# A nanobody against an ArsR-family regulator

An aromatic phenylalanine sits on one helix of this site, with a histidine a turn away. The target is an ArsR-family transcriptional regulator from Methylobacteriaceae, possibly just one domain of it.

Target: MNDDAALSMLVALAQETRLAVLLTLLRHLPDGVSAGRLAEAVGCAPSTLSFHVQHLAGAGLVRSHRQAQSVVYFAVPDTVGGLTTFLTRECCQGRPESCGLPPVGRMTQGQGCS

Starting nanobody: QVQLQESGGGLVQAGGSLRLSCAASGRTSSLRIMGWFRQAPGKEREFVATVYWISGATVYADFVKGRFTLSRDNAKNMVYLQMNSLKPEDTAVYYCGAEVAVSSSGGLASDVYWGQGTQVTVSS

Folding the sequences together gives this model.
């Protein structure tokens, strides 16, 4: 993941509805959530949801799939791991394991460099 | 409140070009994102291109493939969509959309505003 991709993801997540959408989609994996149910879950109009999910998709955080008569959205689970790795690869003088983080290049459930 | 006004739509032959303009007025000091979506009859509103207002970073839909270029004038709170090599499948109502921070929250809250749309028709 390069700097531009990570920045795109961080900027996309710096909005409360977009963050709520991503977290909702993450909780439903491996299943997706239809556009209608997603709008209902986060409490916004369909056109507003469309605005938000497309910015998440433009950043690579969300993908879509047409299922029957509706569009279904999925979080991209490797994206969280990729962003976490990006944020921590310079951590601890390039040795994240020295401060309790997993080695670079793995999906992590670890905390930041604190 | 923010108001968005589109202009520049019309009828054009395949292979032709159009330039869309959108002006934002009202409470524009907290603009976060501004740009273009489109909607064909019977279809969902589809992302075209937007710009993050502070950084200037642009995001394009994959179907654009370098045919459309988004530009902006920060001083006038305007965005422009230069559409080249137009195809009949580009026929749609093009909407200007904007995300504006809610200043009273000071946080991540924002509202999305839409213009009335401008029709683009591409004939073969």
């Amino acid at each position: 993941m390069n700097d531009d991709a990570a920045l795109s993801m961080l900027v996309a997540l710096a909005q409360e509805t977009r963050l709520a959408v991503l977290l909702t989609l993450l909780r439903h994996l491996p299943d997706g959530v239809s556009a209608g149910r997603l709008a209902e879950a986060v409490g916004c109009a369909p056109s507003t949801l469309s605005f938000h999910v497309q910015h998440l998709a433009g950043a690579g955080l969300v993908r879509s799939h047409r299922q029957a008569q509706s569009v279904v959205y999925f979080a991209v689970p490797d994206t969280v791991g990729g962003l976490t790795t990006f944020l921590t690869r310079e951590c601890c003088q390039g040795r994240p394991e020295s401060c309790g983080l997993p080695p670079v290049g793995r999906m992590t459930q670890g905390q930041g460099c604190s | 409140q923010v108001q968005l006004q589109e202009s520049g739509g019309g009828l054009v032959q395949a292979g032709g070009s159009l330039r869309l303009s959108c002006a934002a007025s009202g409470r524009t000091s907290s603009l976060r994102i501004m740009g273009w979506f489109r909607q064909a009859p019977g279809k969902e509103r589809e992302f075209v291109a937007t710009v993050y207002w502070i950084s200037g970073a642009t995001v394009y839909a994959d179907f654009v493939k370098g045919r459309f270029t988004l530009s902006r004038d920060n001083a006038k709170n305007m965005v422009y969509l230069q559409m080249n090599s137009l195809k009949p499948e580009d026929t749609a109502v093009y909407y200007c959309g904007a995300e504006v921070a809610v200043s009273s929250s000071g946080g991540l809250a924002s509202d999305v505003y839409w213009g009335q749309g401008t029709q683009v028709t591409v004939s073969s």

All structures here are computer models, and the binding effects are predicted from them, not measured. Numbering runs sequentially along each chain, without an antibody scheme. Every swap is in the nanobody, and each variant is compared with the template, the best design so far.

## The face around the target's Phe51 and His55

Threonine 50 to leucine alters a CDR2 residue that packs and hydrogen-bonds with the target's His55. What follows?

Prediction: a large loss. Leu50 still touches His55, but the hydrogen bond passes to the binder's Tyr52, and its Ile33 leaves the target's Phe51. A small hydroxyl side chain probably fits better.

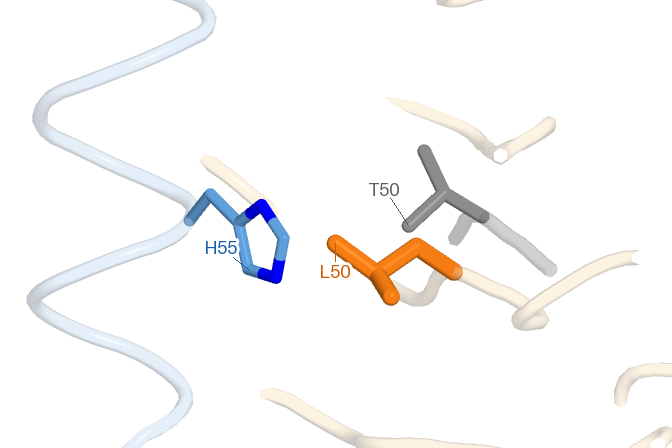
Threonine 50 to leucine beside His55, with the old side chain gray, the new one orange and the target blue. These views use one predicted model apiece and draw its polar contacts as dashes; a bond that most other predictions lack is treated as absent in the text.

What about tyrosine 52 to aspartate with valine 102 to proline? The tyrosine rests on the target's Val11; the valine has no steady partner.

Prediction: the modelled interface deteriorates sharply, leaving no reliable placement. Charge beside a nonpolar patch, or a stiffened CDR3, could be responsible.

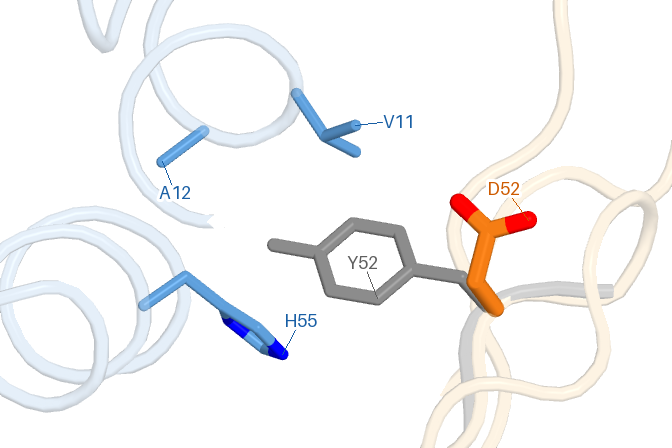
Tyrosine 52 to aspartate, overlaid near the target's Val11, Ala12 and His55.

Glycine 97 and alanine 98 only graze the target's Phe51. How do glycine 97 to arginine and alanine 98 to threonine fare?

Prediction: much weaker binding, with no dependable pose. The base of CDR3 may lack room for larger residues.

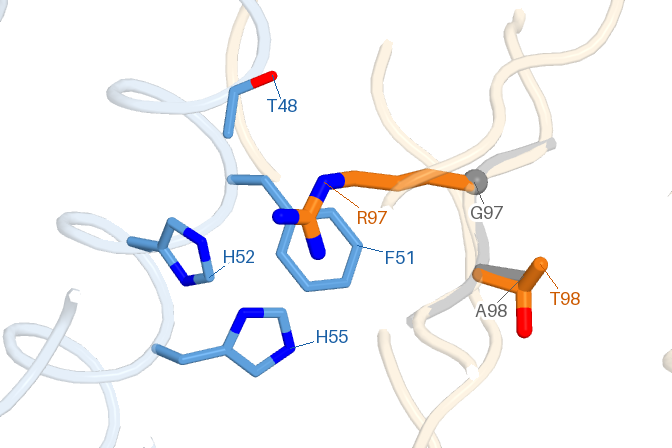
Glycine 97 to arginine and alanine 98 to threonine, overlaid near the target's Phe51 and His55.

## The Ala14 to Glu16 stretch and the rim

Isoleucine 33 packs on the target's Phe51 and His55. Leucine 108 covers target residues Ala14, Gln15 and Glu16, bonding backbone to backbone with Glu16. What do isoleucine 33 to leucine and leucine 108 to tyrosine do?

Prediction: a weaker binder. Leu33 keeps only His55, and Tyr108 only packs on Glu16, without the backbone bond. Either poorer fit could explain it.

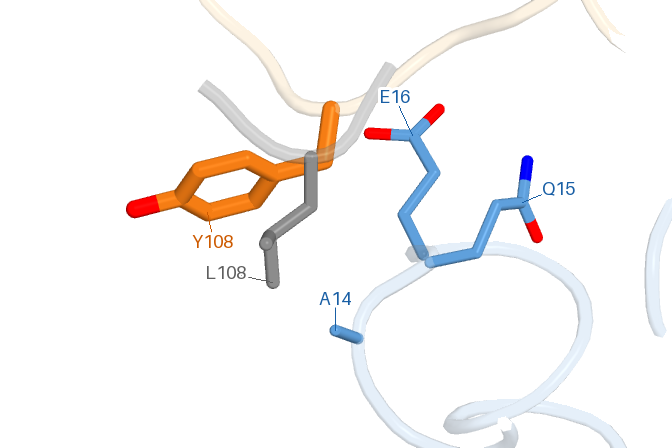
Leucine 108 to tyrosine beside the target's Ala14, Gln15 and Glu16.

Valine 59 and alanine 109 brush the target's Gly58 and Glu16, respectively. What comes of valine 59 to aspartate with alanine 109 to valine?

Prediction: a strongly negative effect and an uncertain pose. Such faint original contacts do not explain it.

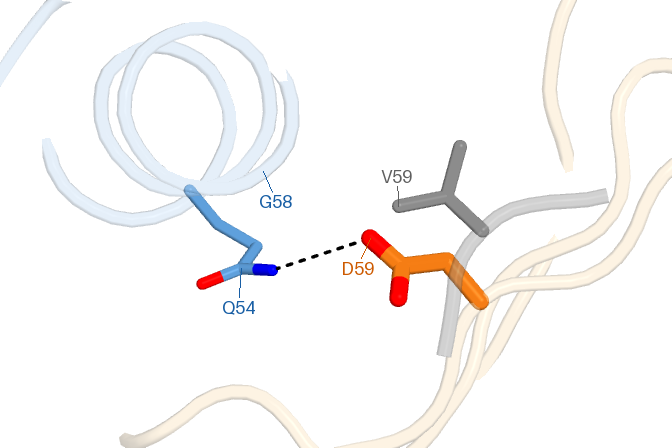
Valine 59 to aspartate near the target's Gln54 and Gly58.

Consider tyrosine 52 to isoleucine, leucine 108 to valine and serine 110 to leucine. The old residues meet the target's Val11, its Ala14 to Glu16 stretch and, by hydrogen bond, its Gln15. How does the trio compare?

Prediction: far weaker binding, with no trustworthy placement. Reduced packing surface and the missing serine hydroxyl may both contribute.

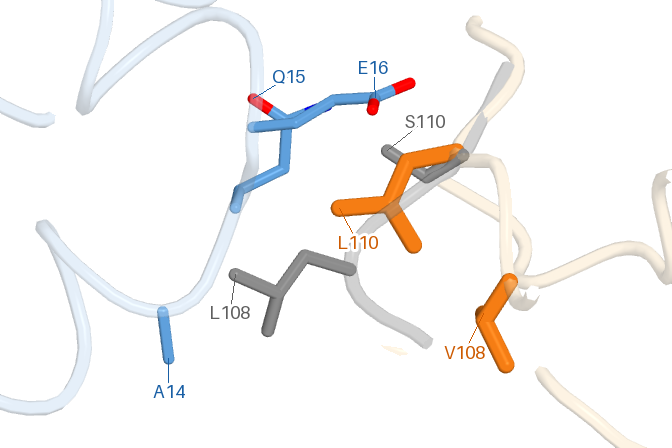
Leucine 108 to valine and serine 110 to leucine, overlaid near the target's Ala14, Gln15 and Glu16.

What does tyrosine 52 to tryptophan do alone, at the contact with the target's Val11?

Prediction: tighter binding, so this becomes the template. Trp52 reaches both Val11 and His55, suggesting that the broader ring bridges the two helices. The binder's Leu108 loses its packing on Gln15 and Glu16.

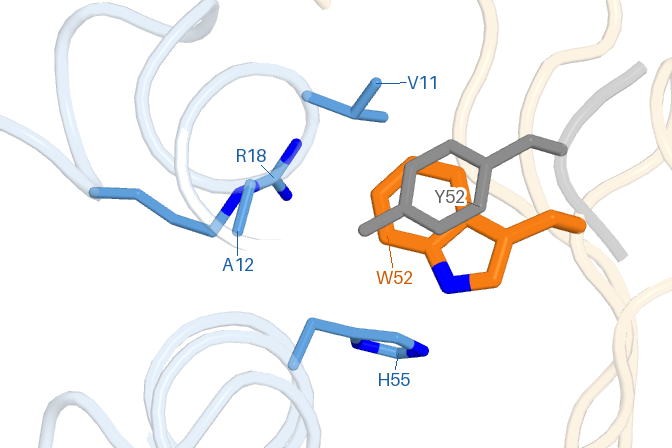
Tyrosine 52 to tryptophan among the target's Val11, Ala12, Arg18 and His55.

How do alanine 98 to tyrosine, leucine 108 to phenylalanine and alanine 109 to leucine combine? The alanines skim the target's Phe51 and Glu16, while the leucine holds its Ala14 and the Glu16 backbone.

Prediction: a large loss. The nanobody shifts, Phe108 hardly reaches Glu16, and the other new residues find no steady partner. The binder's Ser110 and Trp114 also lose contacts. The combined bulk may displace CDR3.

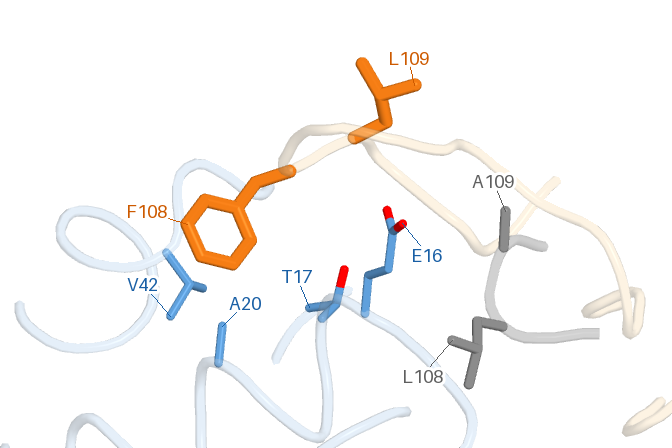
Leucine 108 to phenylalanine and alanine 109 to leucine near the target's Glu16 and Thr17, with the old binder laid onto the new pose.

## Around the target's Arg18 and Glu16

Glutamate 99 forms a salt bridge with the target's Arg18 and packs on its Phe51; alanine 109 skims Glu16. What happens with glutamate 99 to leucine and alanine 109 to isoleucine?

Prediction: the modelled interface deteriorates greatly, and the pose is unresolved. Removing Arg18's charge partner is a plausible cause, though not isolated.

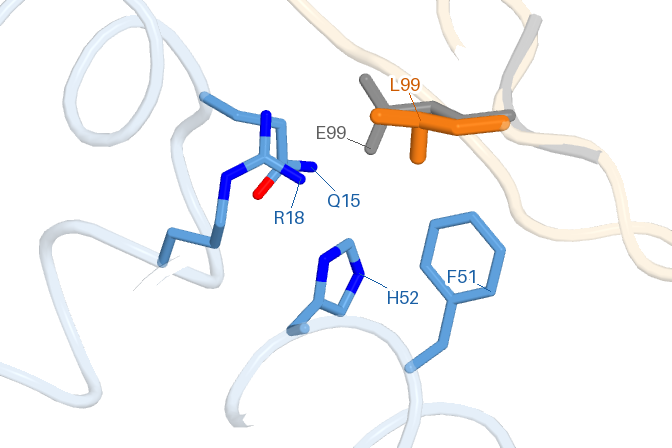
Glutamate 99 to leucine, overlaid near the target's Arg18 and Phe51.

Arginine 32 hydrogen-bonds to the target's Ala14 backbone, close to the similarly charged Arg18. What if arginine 32 to lysine accompanies isoleucine 33 to asparagine, against Phe51 and His55, and alanine 109 to phenylalanine, beside Glu16?

Prediction: a much weaker binder. Asn33 hydrogen-bonds to His55 and Phe109 packs on Glu16, but Lys32 misses Ala14 and Asn33 misses Phe51. New contacts apparently fail to replace the old ones.

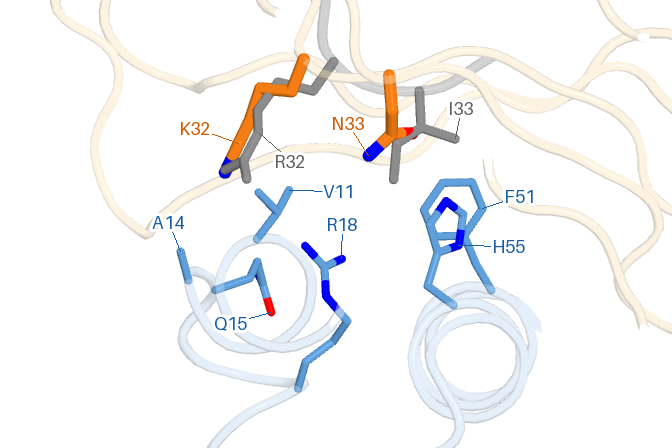
Isoleucine 33 to asparagine and arginine 32 to lysine near the target's Ala14, Arg18, Phe51 and His55.

What is the effect of arginine 32 to tyrosine alone, at that same spot by the target's Ala14 and Arg18?

Prediction: strongly negative, with no convincing pose. Although the like charge disappears, a rigid ring may be unable to reach the backbone as a flexible side chain can.

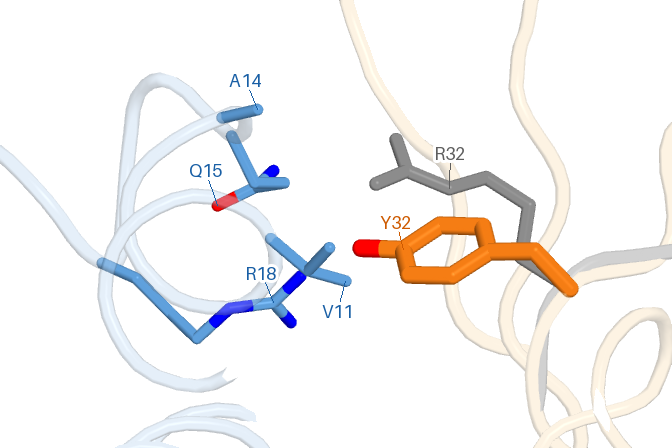
Arginine 32 to tyrosine, overlaid near the target's Ala14 and Arg18.

Now take arginine 32 to lysine, valine 59 to glutamine and alanine 109 to arginine. The old arginine bonds to the target's Ala14, the valine lacks a steady partner, and the alanine grazes Glu16. Which way does it go?

Prediction: a gain, and all three swaps enter the template. Lys32 keeps the Ala14 bond, Gln59 brushes the target's Gln54, His55 and Gly58, and Arg109 packs and forms a salt bridge with Glu16. That charge pairing may help, but the credit cannot be separated.

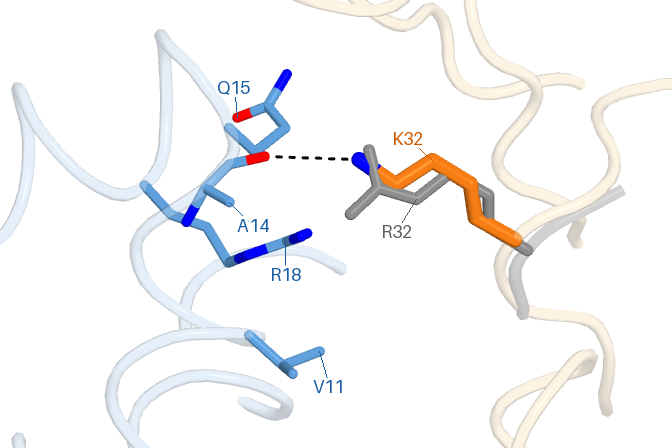
Arginine 32 to lysine near the target's Ala14, Gln15 and Arg18.

## Between the target's Phe51 and Gln15

Glycine 97 makes only glancing contact with the target's Phe51. What does glycine 97 to aspartate bring?

Prediction: much weaker binding and no settled pose. As with arginine here, added size or charge probably disturbs a tight spot.

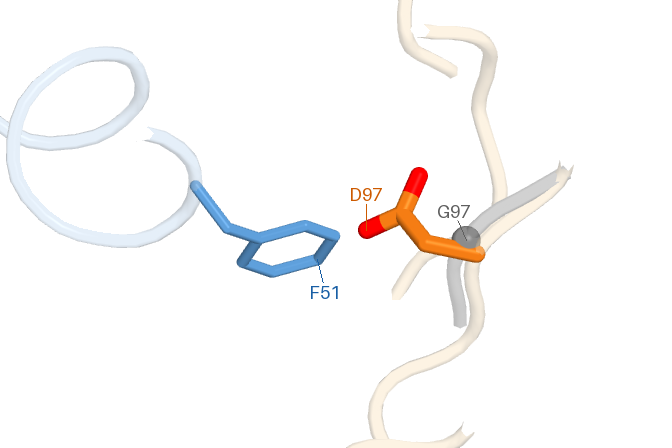
Glycine 97 to aspartate, overlaid near the target's Phe51.

What about threonine 50 to glutamine, alanine 98 to threonine and arginine 109 to asparagine? The originals respectively bond to the target's His55, graze its Phe51 and pair with its Glu16.

Prediction: a large loss, without a credible placement. Crowding and the removed charge are both possible causes.

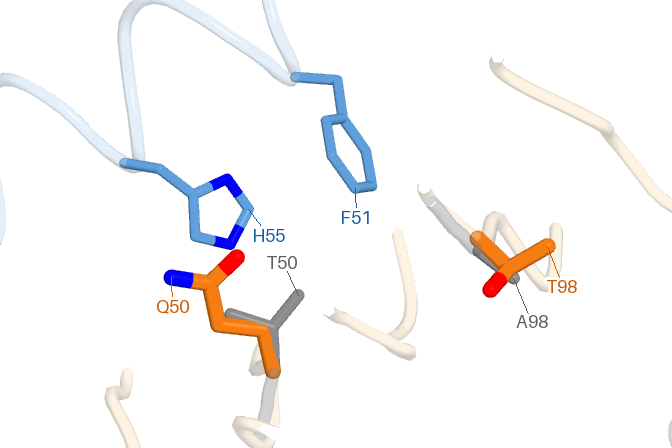
Threonine 50 to glutamine and alanine 98 to threonine, overlaid near the target's Phe51 and His55.

How do lysine 32 to arginine, isoleucine 33 to proline and arginine 109 to lysine fare? These positions meet the target's Ala14, its Phe51 and His55, and its Glu16.

Prediction: a far weaker binder of uncertain pose. Earlier templates carried Arg32 and Lys109 preserves the charge, so proline distorting CDR1 is the likeliest suspect.

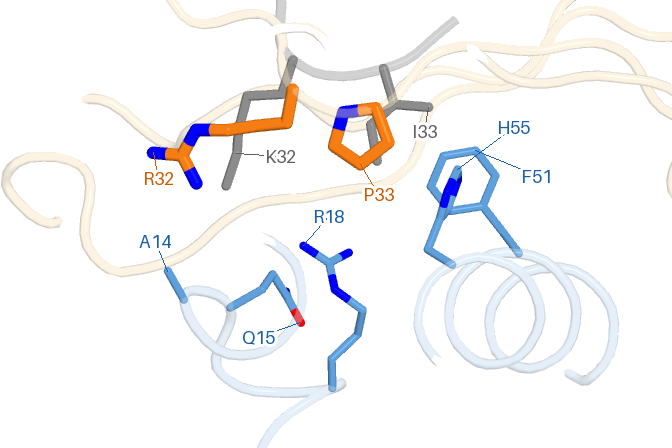
Isoleucine 33 to proline and lysine 32 to arginine, overlaid near the target's Ala14, Phe51 and His55.

Glutamine 59 skims the target's Gln54, His55 and Gly58, while serine 110 bonds to its Gln15 through side chain and backbone. What follows glutamine 59 to asparagine with serine 110 to leucine?

Prediction: the modelled interface deteriorates sharply. Asn59 brushes only Gln54, and Leu110 trades the side-chain bond for packing. The binder's Trp52 and Arg109 also lose some packing. Gln15 probably prefers a polar partner.

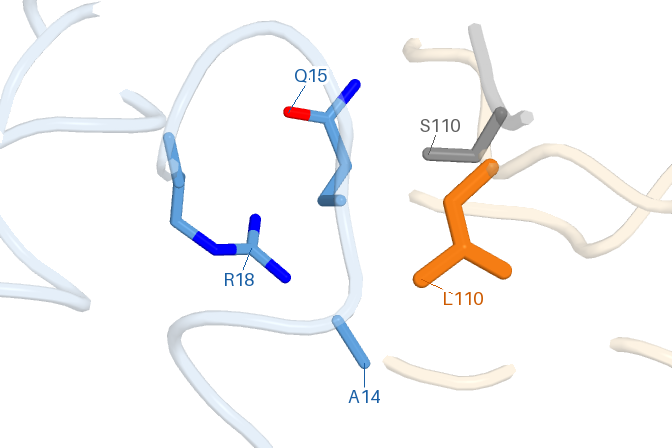
Serine 110 to leucine near the target's Ala14, Gln15 and Arg18.

Threonine 50 still bonds to the target's His55, while leucine 108 now scarcely touches its Glu16. What do threonine 50 to serine and leucine 108 to phenylalanine do?

Prediction: tighter binding, and both swaps are kept. Ser50 preserves the His55 bond. Phe108 covers the target's Ala14, Gln15, Glu16 and Leu19 and restores the backbone bond, while the binder's Gln59 bonds to the Gln54 backbone. Phe108 also appeared in a losing variant, so its fit may depend on its companions.

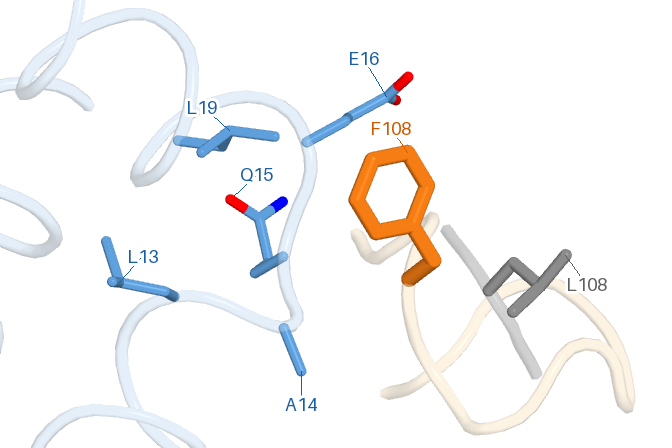
Leucine 108 to phenylalanine beside the target's Ala14, Gln15, Glu16 and Leu19.

## The whole interface

The best design carries Lys32, Ser50, Trp52, Gln59, Phe108 and Arg109. It has a confidently modelled interface and is expected to bind far more tightly than the start.

Final nanobody: QVQLQESGGGLVQAGGSLRLSCAASGRTSSLKIMGWFRQAPGKEREFVASVWWISGATQYADFVKGRFTLSRDNAKNMVYLQMNSLKPEDTAVYYCGAEVAVSSSGGFRSDVYWGQGTQVTVSS

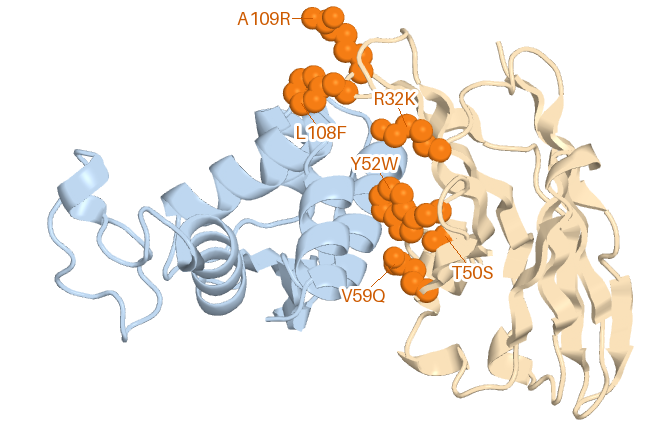
The final complex, with the target pale blue, the binder pale orange and changed side chains as orange spheres.

What does this target want? The predictions favor surrounding its Phe51 with the binder's Ile33, Phe37, Val112 and Trp114. Its His55 suits a small hydroxyl at binder position 50 and a broad ring at 52 that also reaches Val11 and Ala12. The binder's Glu99 pairs with Arg18, Ser110 bonds to Gln15, Gln59 bonds to Gln54, and Phe108 covers the Ala14 to Glu16 stretch.

Long, basic side chains are favored at binder positions 32 and 109, although the final model retains neither the Ala14 bond nor the Glu16 salt bridge. The predictions argue against leucine at 50, tyrosine at 32 and aspartate at 97. From combined swaps, they more tentatively discourage enlarging Ala98 or replacing Ile33, Glu99 or Ser110.